# Side-chain swaps in a minibinder for a head decoration protein

The target is a head decoration protein from Veillonella, or possibly one domain of it.

Target sequence: MAKYFNESELSYKTLLAGTQQPVVTDVVKITPGEYVLGTLLANDGSGNFAPVASADSALGAVLLQDTTADDKKVLVAYTGEFLISGVICSDKKGPSDALVEAAKSVNIYFRKQSNKEVK

The binder is a helical miniprotein of 92 residues.

Starting sequence: SSPKEQEMFMEQLLSISENAANKILQGKDAKEVLEDFDVALKQAFRRMGLSLKHADELKKALAEFAKGKFDSKEAFINRVTNIGREHIAAQN

The two are predicted to dock like this:
């Protein structure tokens, strides 16, 4: 058996890479859309969060739920450690190196593998 | 659920609850805080397979906190902790 996680586990667990950085959560307004758990978000300047593209230069949150177009308020994380394989940008790509560096300034860290387990 | 999953649930529940309490203390509209609290609780309970109907006790506790019924934020958080652990223990 590979070290792969069981796909029947909670999606939240497959998103988080560790607990060394606290996960600070909030409920925020979201631009309508069908997004998945782990979508990277930024405040659009009007008080709504919206997905960011891989090459964008800033982000503010990680989506902690799936959404439908009817969802107006959603649960996000402002901070934490996330598996890079568990996050996604609006262009269906992972974050660029520039976005990864920008995330550090808001205490969002991306890991290739969980640091809690010694591989 | 595993002990690690239970620990993660309690950490999330306490984070959600402390955030809501802080908003009440900052003077934010209690109705909006309670609505946001409900959104966050539903996600936390869903992840643990807990009945969403049991979240009503936590929402009532926040409403009482908003009315000044607790001596402190700590007293409210202690109530939330006890409720959360009772819901985990009641899971069959």
């Amino acid at each position: 058996m590979a070290k792969y996680f069981n796909e029947s586990e909670l999606s939240y667990k497959t998103l988080l890479a560790g607990t060394q950085q606290p996960v600070v959560t909030d409920v925020v307004k979201i631009t309508p859309g069908e997004y998945v758990l782990g979508t990277l978000l930024a405040n659009d300047g009007s008080g709504n969060f919206a997905p960011v593209a891989s090459a964008d230069s800033a982000l503010g949150a990680v989506l902690l739920q799936d959404t439908t177009a009817d969802d107006k308020k959603v649960l996000v994380a402002y901070t934490g450690e996330f598996l890079i394989s568990g996050v996604i940008c609006s262009d269906k790509k992972g974050p660029s190196d520039a976005l990864v560096e920008a995330a550090k300034s808001v205490n969002i860290y991306f890991r290739k593998q969980s640091n809690k387990e010694v591989k | 659920s595993s002990p690690k999953e239970q620990e993660m649930f309690m950490e999330q529940l306490l984070s959600i609850s402390e955030n809501a309490a802080n908003k009440i203390l900052q003077g934010k509209d209690a109705k909006e805080v309670l609505e946001d609290f409900d959104v966050a609780l539903k996600q936390a309970f869903r992840r643990m397979g807990l009945s969403l109907k049991h979240a009503d006790e936590l929402k009532k506790a926040l409403a009482e906190f908003a009315k000044g019924k607790f001596d402190s934020k700590e007293a409210f958080i202690n109530r939330v902790t006890n409720i959360g652990r009772e819901h985990i223990a009641a899971q069959n």

The site on the target includes strand residues V24 to V27 and K73 to L75, along with loop residues such as L10 to K13, L16, T19, V23, L37 and L64 to D66. No experiments stand behind the structures or binding outcomes here; all are predictions. Each step makes one swap in the binder and compares it with the parent sequence, meaning the best design so far.

## 1. D36Q

Binder D36, on helix 2, rests against target V27 and forms a salt bridge with target K73. Does D36Q lose or gain affinity relative to the parent sequence?

It loses predicted affinity and is dropped. The variant has no reliable placement on the target, so its contacts are unknown. Glutamine is neutral, which makes loss of the salt bridge a likely cause.

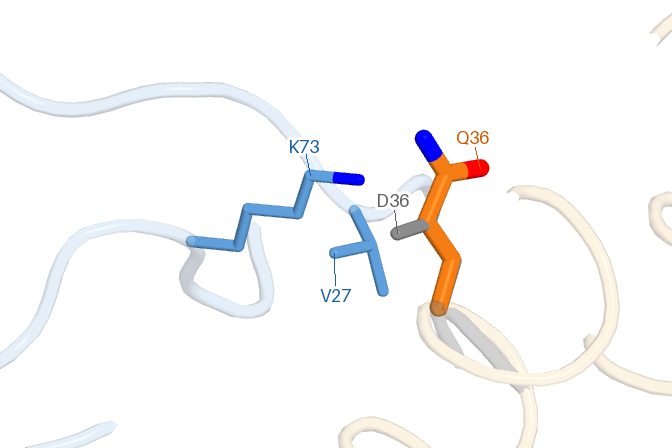
D36Q laid onto the parent's pose beside target V27 and K73, with the old side chain gray, the new one orange and target residues blue. Here and below, any dashes link polar atoms that lie close in one sampled model; the text follows the consensus of the predictions, so the two can differ.

## 2. H87N

Binder H87, on helix 4, makes no consistent contact with the target. Does binding rise after H87N?

No, predicted binding stays flat, and the parent sequence stands. Asparagine does not engage the target either, which probably explains the tolerance.

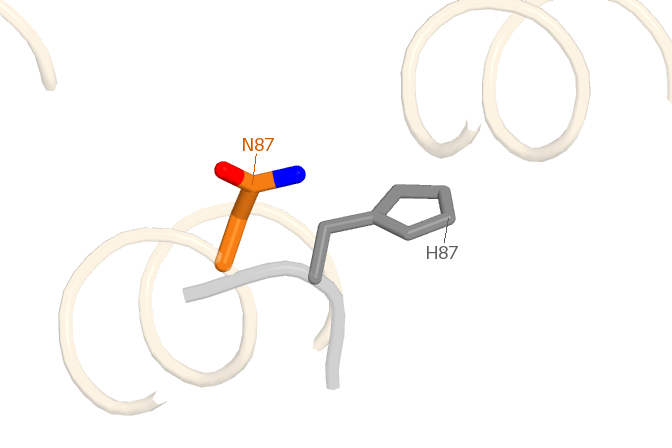
H87N, with no target residue near enough to draw.

## 3. D36T

D36T puts threonine in place of the binder aspartate that meets target V27 and K73. What is the impact on binding?

Negative, the prediction suggests, so D36 stays. How this variant would sit is uncertain. Threonine has no charge to offer the lysine, and its branching next to the backbone may also suit the helix poorly.

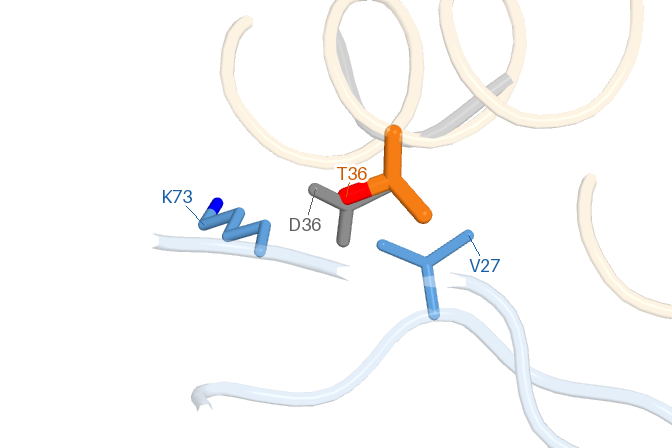
D36T overlaid on the parent's pose, with target V27 and K73.

## 4. D36Y

D36Y brings an aromatic ring to the same binder position, beside target V27 and K73. Does the variant retain less affinity than the parent sequence?

Yes, it is predicted to retain less and is set aside. No dependable bound arrangement emerges. Tyrosine offers more surface than aspartate, but that apparently cannot make up for the missing charge.

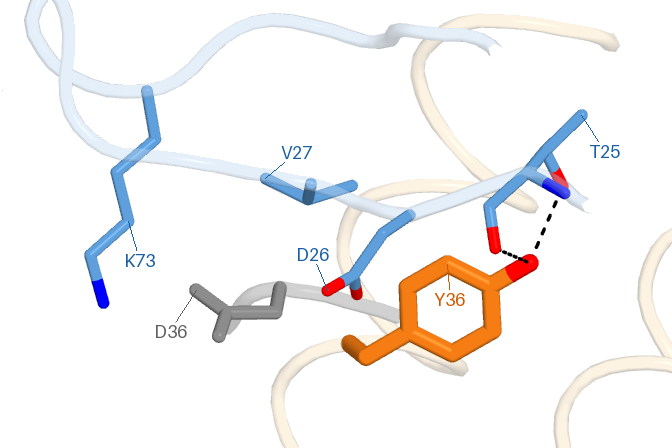
D36Y with target T25, D26, V27 and K73.

## 5. E32D

Binder E32, on helix 2, only grazes target K73. If E32D is introduced, what happens to binding?

Predicted binding decreases, so E32 remains. The variant cannot be placed with confidence. Both residues are acidic, so the longer reach of glutamate may matter, though such a faint contact leaves the explanation tentative.

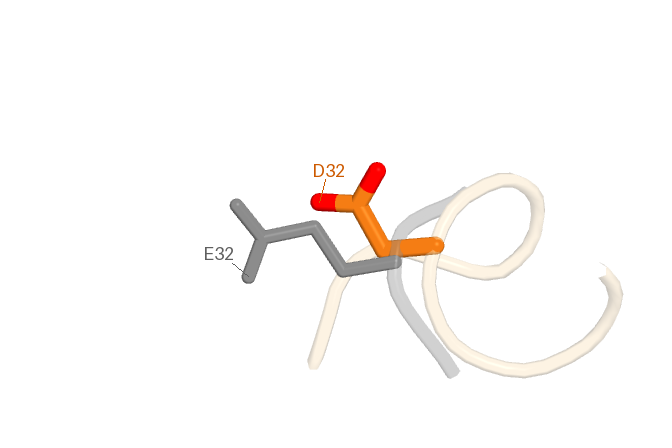
E32D, with no target residue within drawing distance.

## 6. E35R

Binder E35, also on helix 2, brushes target K73. Does E35R lose or gain affinity?

It loses computed affinity and is not kept. Its position on the target is unresolved. Reversing the charge plausibly weakens the acidic patch that binder E32, E35 and D36 present to the lysine.

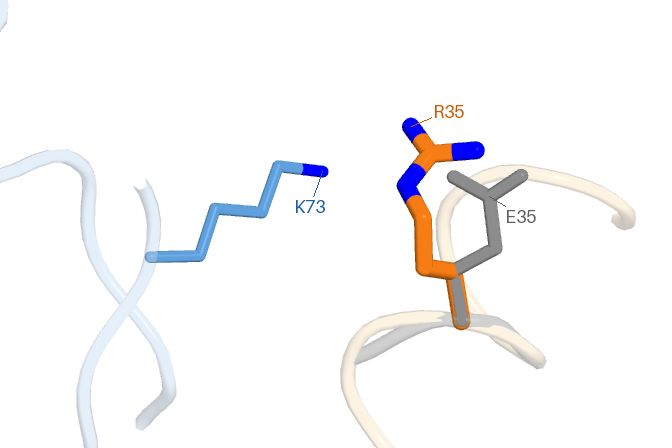
E35R laid onto the parent's pose, with target K73.

## 7. Q12L

Binder Q12, on helix 1, has only glancing contact with target Y12 and L75. Does binding rise after Q12L?

Yes, predicted binding rises by a large margin, and Q12L joins the parent sequence. The leucine nestles against target Y12, L16 and V23. Further along the helix, binder S15 and the backbone of I16 gain hydrogen bonds to target T25, and binder N19 settles against target D26. Leucine probably suits this nonpolar patch better than a polar amide, which is costly to bury, and the closer fit may help seat the neighbouring helix turns.

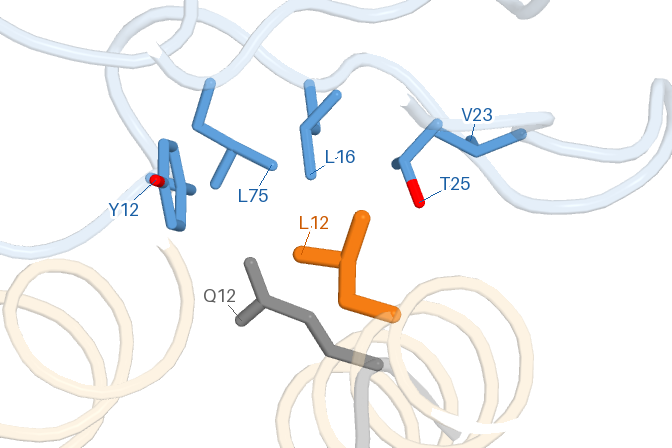
Q12L among target Y12, L16, V23, T25 and L75.

## 8. R46K

Binder R46, on helix 2, skims target S8 and L10. How is the impact of R46K best described?

Negligible, by the prediction, so R46 stays. Lysine keeps the positive charge and just reaches target E9. Neither side chain seems engaged enough to contribute much.

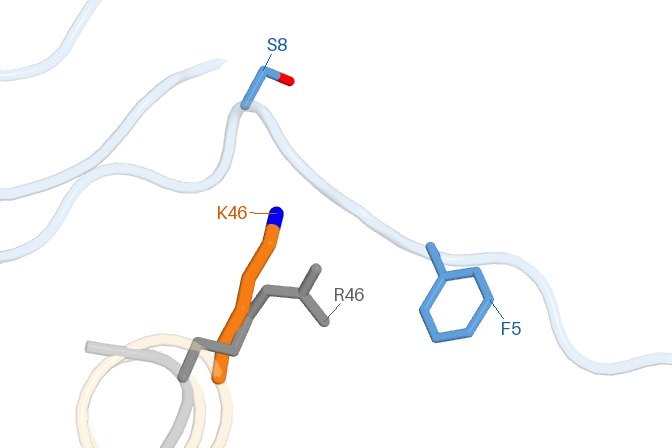
R46K near target F5 and S8.

## 9. N19R

Binder N19, on helix 1, hydrogen bonds to the backbone of target T25 and to target D26, which it also lies against. Does N19R retain less affinity than the parent sequence?

No, it retains about the same predicted affinity, and N19 is kept. Arginine gives up the hydrogen bond to D26 but still touches that residue and still bonds to the T25 backbone. Preserving the backbone bond may be enough, perhaps helped by a positive charge near the aspartate.

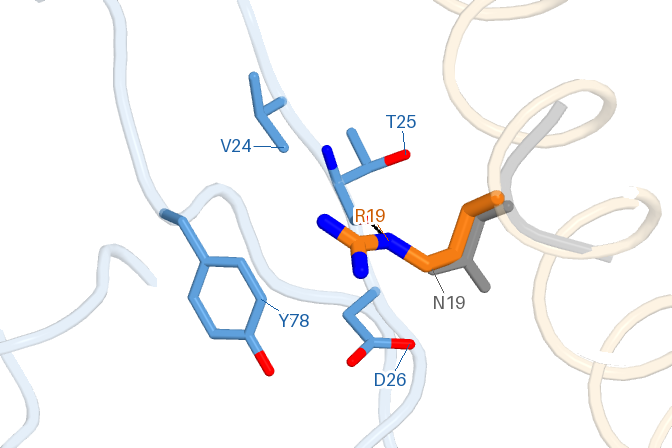
N19R with target V24, T25, D26 and Y78.

## 10. R47A

In the parent sequence, binder R47 on helix 2 lies across target L10, S11, Y12 and L37 and forms a salt bridge with target D66. What happens to binding with R47A?

Predicted binding stays put, and the swap is not adopted. Alanine keeps only the contact with Y12, so the contacts alone do not explain the result. Perhaps arginine's interactions only just repay the cost of immobilizing it and removing water from its charge.

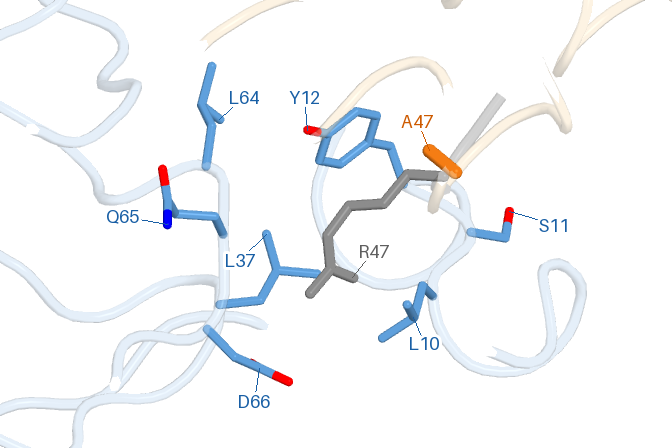
R47A with target L10 to Y12, L37 and L64 to D66.

## 11. R47Y

R47Y replaces the same binder arginine, which spans target L10 to Y12 and L37 and pairs with D66. Does the variant lose or gain affinity?

It gains predicted affinity, and R47Y is carried forward alongside Q12L. Tyrosine keeps the contacts with target L10, S11, Y12 and L37, adds Q65, and trades the salt bridge for a hydrogen bond to the D66 backbone. Binder V39 also comes into contact with target V74. A rigid ring with a polar tip likely fits this partly hydrophobic surface better than a flexible, charged chain, while filling space that alanine leaves empty.

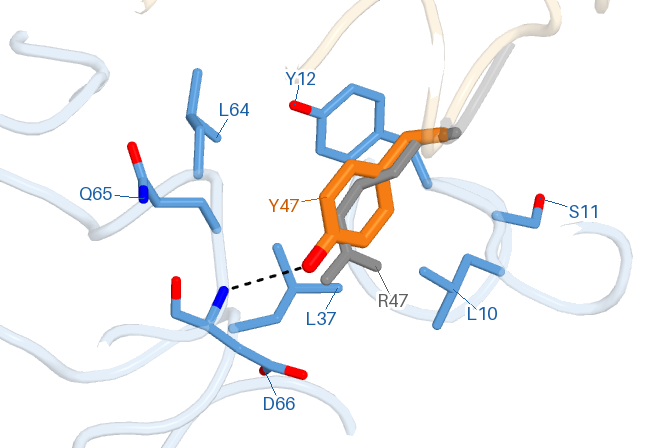
R47Y with target L10 to Y12, L37 and L64 to D66.

## 12. D36L

Binder D36 still touches target V27 and pairs with target K73 in the updated parent sequence. Does binding rise after D36L?

No, predicted binding falls steeply, and D36 is retained. Leucine touches V27 but cannot form the salt bridge. Binder V39 also loses target V27 and V74, and binder Q43 loses target L75. Glutamine, threonine, tyrosine and leucine differ widely in shape but all lack a negative charge, which points to charge as the feature that matters here.

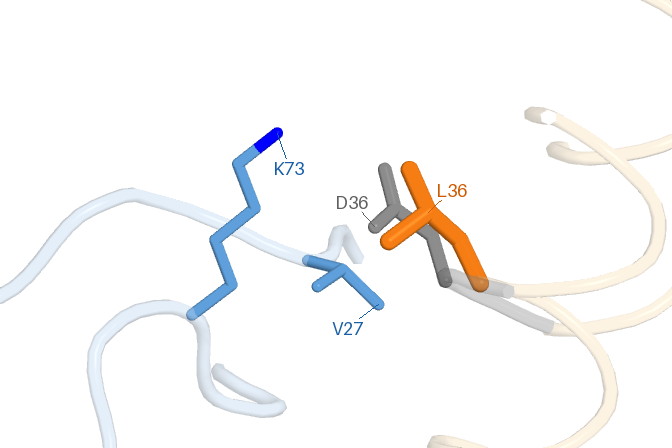
D36L beside target V27 and K73.

## 13. A40I

Binder A40, on helix 2, sits against target L75. What impact does A40I have on binding?

A strongly negative one is predicted, so A40 stays. Isoleucine reaches target V27 as well as L75, but the binder shifts. Its N19 no longer lies snugly against target D26, and its V39 parts from target V27 and V74. The larger side chain probably acts as a wedge where there is little room.

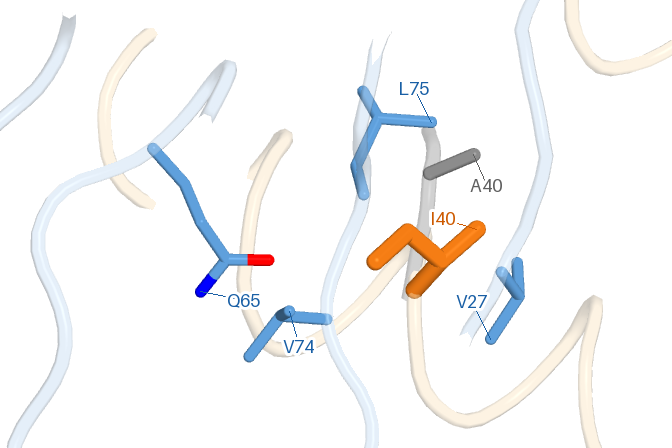
A40I with target V27, Q65, V74 and L75.

## 14. M48F

Binder M48, on helix 2, leans on target Y12. Does M48F retain less affinity than the parent sequence?

Yes, it retains less computed affinity and is dropped. Phenylalanine still meets target Y12, but binder L12 loses its contact with target V23. The stiff ring may disturb a hydrophobic cluster that flexible methionine can adapt to.

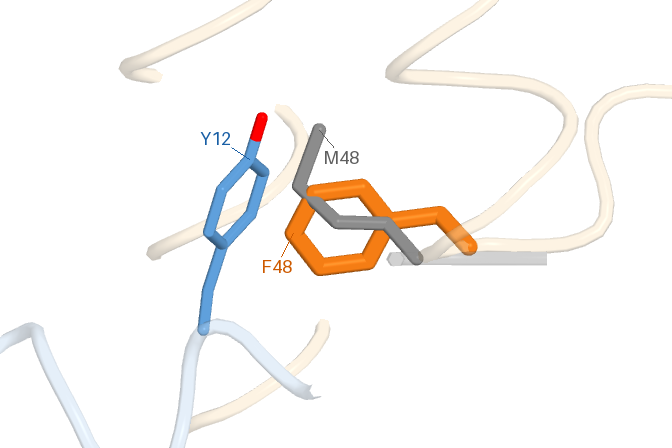
M48F next to target Y12.

## 15. E7D

Binder E7, on helix 1, touches target T19 and hydrogen bonds to it. If E7D is introduced, what happens to binding?

Modelled binding holds steady, and the parent sequence is unchanged. The shorter aspartate loses the hydrogen bond and scarcely reaches T19. That bond seems to be worth little, possibly because water can replace it.

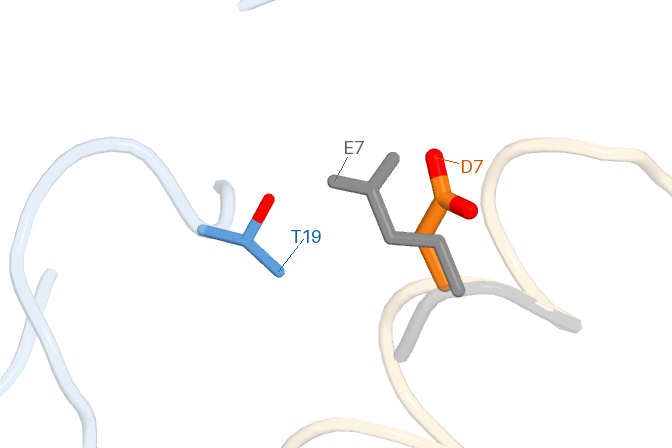
E7D next to target T19.

## 16. N19Y

Binder N19 rests on target D26 and hydrogen bonds to it and to the backbone of target T25. Does N19Y lose or gain affinity?

It loses a great deal of predicted affinity, so N19 remains. Tyrosine lies against target V24 and D26 but makes neither hydrogen bond, and binder S15 loses its close fit with target T25. Since the long arginine is tolerated and keeps the T25 backbone bond, losing that bond or accommodating a rigid ring is a likelier cause than size alone.

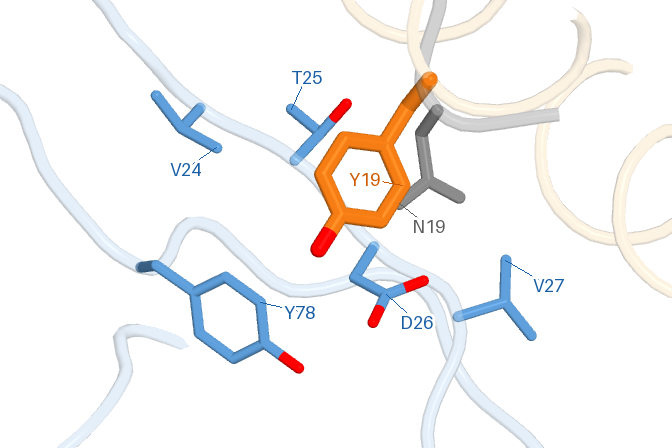
N19Y with target V24 to V27 and Y78.

## 17. K4R

Binder K4, early in helix 1, hydrogen bonds to the backbone of target N115. Does binding rise after K4R?

No, it is predicted to stay flat, and K4 is kept. Arginine bonds to the backbone of target L16 instead, apparently an even trade between loop contacts.

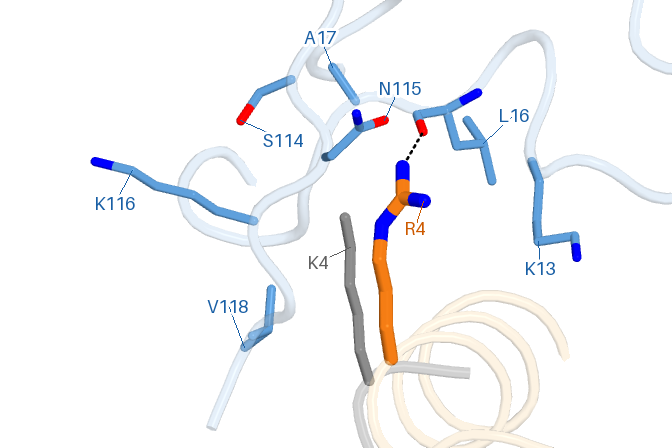
K4R among target residues including L16, A17, S114 and N115.

## 18. T81I

Binder T81, on helix 4, has no lasting contact with the target. How does T81I affect binding?

Negligibly, according to the prediction, so T81 stays. Isoleucine also remains clear of the interface, where its added hydrophobic surface would presumably need to be to help.

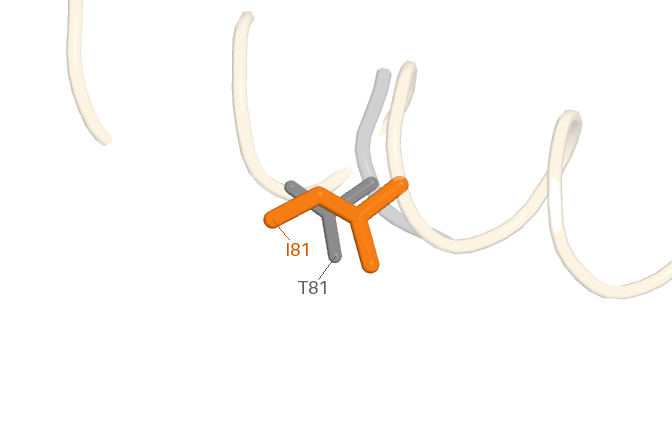
T81I, with no target residue close enough to show.

## Which design comes out ahead?

The best design carries Q12L and R47Y. Its predicted binding is far better than that of the start, and its interface is modelled with confidence.

Final sequence: SSPKEQEMFMELLLSISENAANKILQGKDAKEVLEDFDVALKQAFRYMGLSLKHADELKKALAEFAKGKFDSKEAFINRVTNIGREHIAAQN

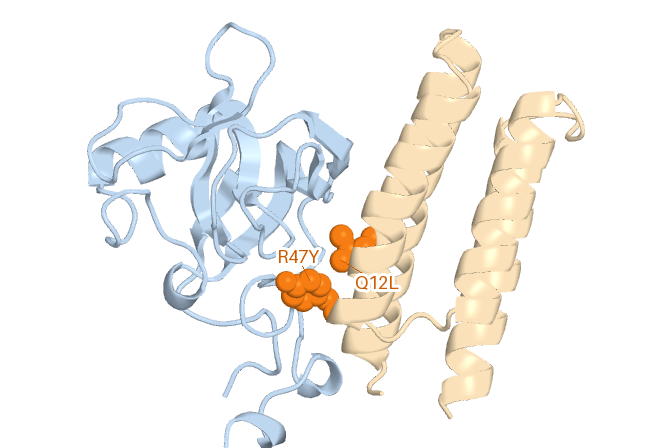
The whole final complex, with the target pale blue, the binder pale orange and the Q12L and R47Y side chains as orange spheres.

## What does this target want from a binder?

The predictions favor well-fitted hydrophobic side chains around target Y12. Leucine at binder position 12 links it with target L16 and V23, and methionine at 48 fares better than phenylalanine. Tyrosine at 47 covers the surface around target L10 and L37 while bonding to the D66 backbone.

Along the target's strands, they favor specific polar partners. Binder S15, the I16 backbone and N19 hydrogen bond to target T25, and position 19 seems to need a side chain that can bond to the target backbone, as asparagine and arginine do. Target K73 is best met by acids: aspartate at binder 36 and glutamates at 32 and 35, with E32 joining D36 in salt bridging to it in the final design. Binder position 40, facing target L75, does better kept small.

The swaps tried at binder positions 4, 7, 46, 81 and 87 make little predicted difference. The changes to avoid, on these predictions, are a neutral residue at 36, a shorter acid at 32, a positive charge at 35, extra bulk at 40, and an aromatic ring at 19 or 48.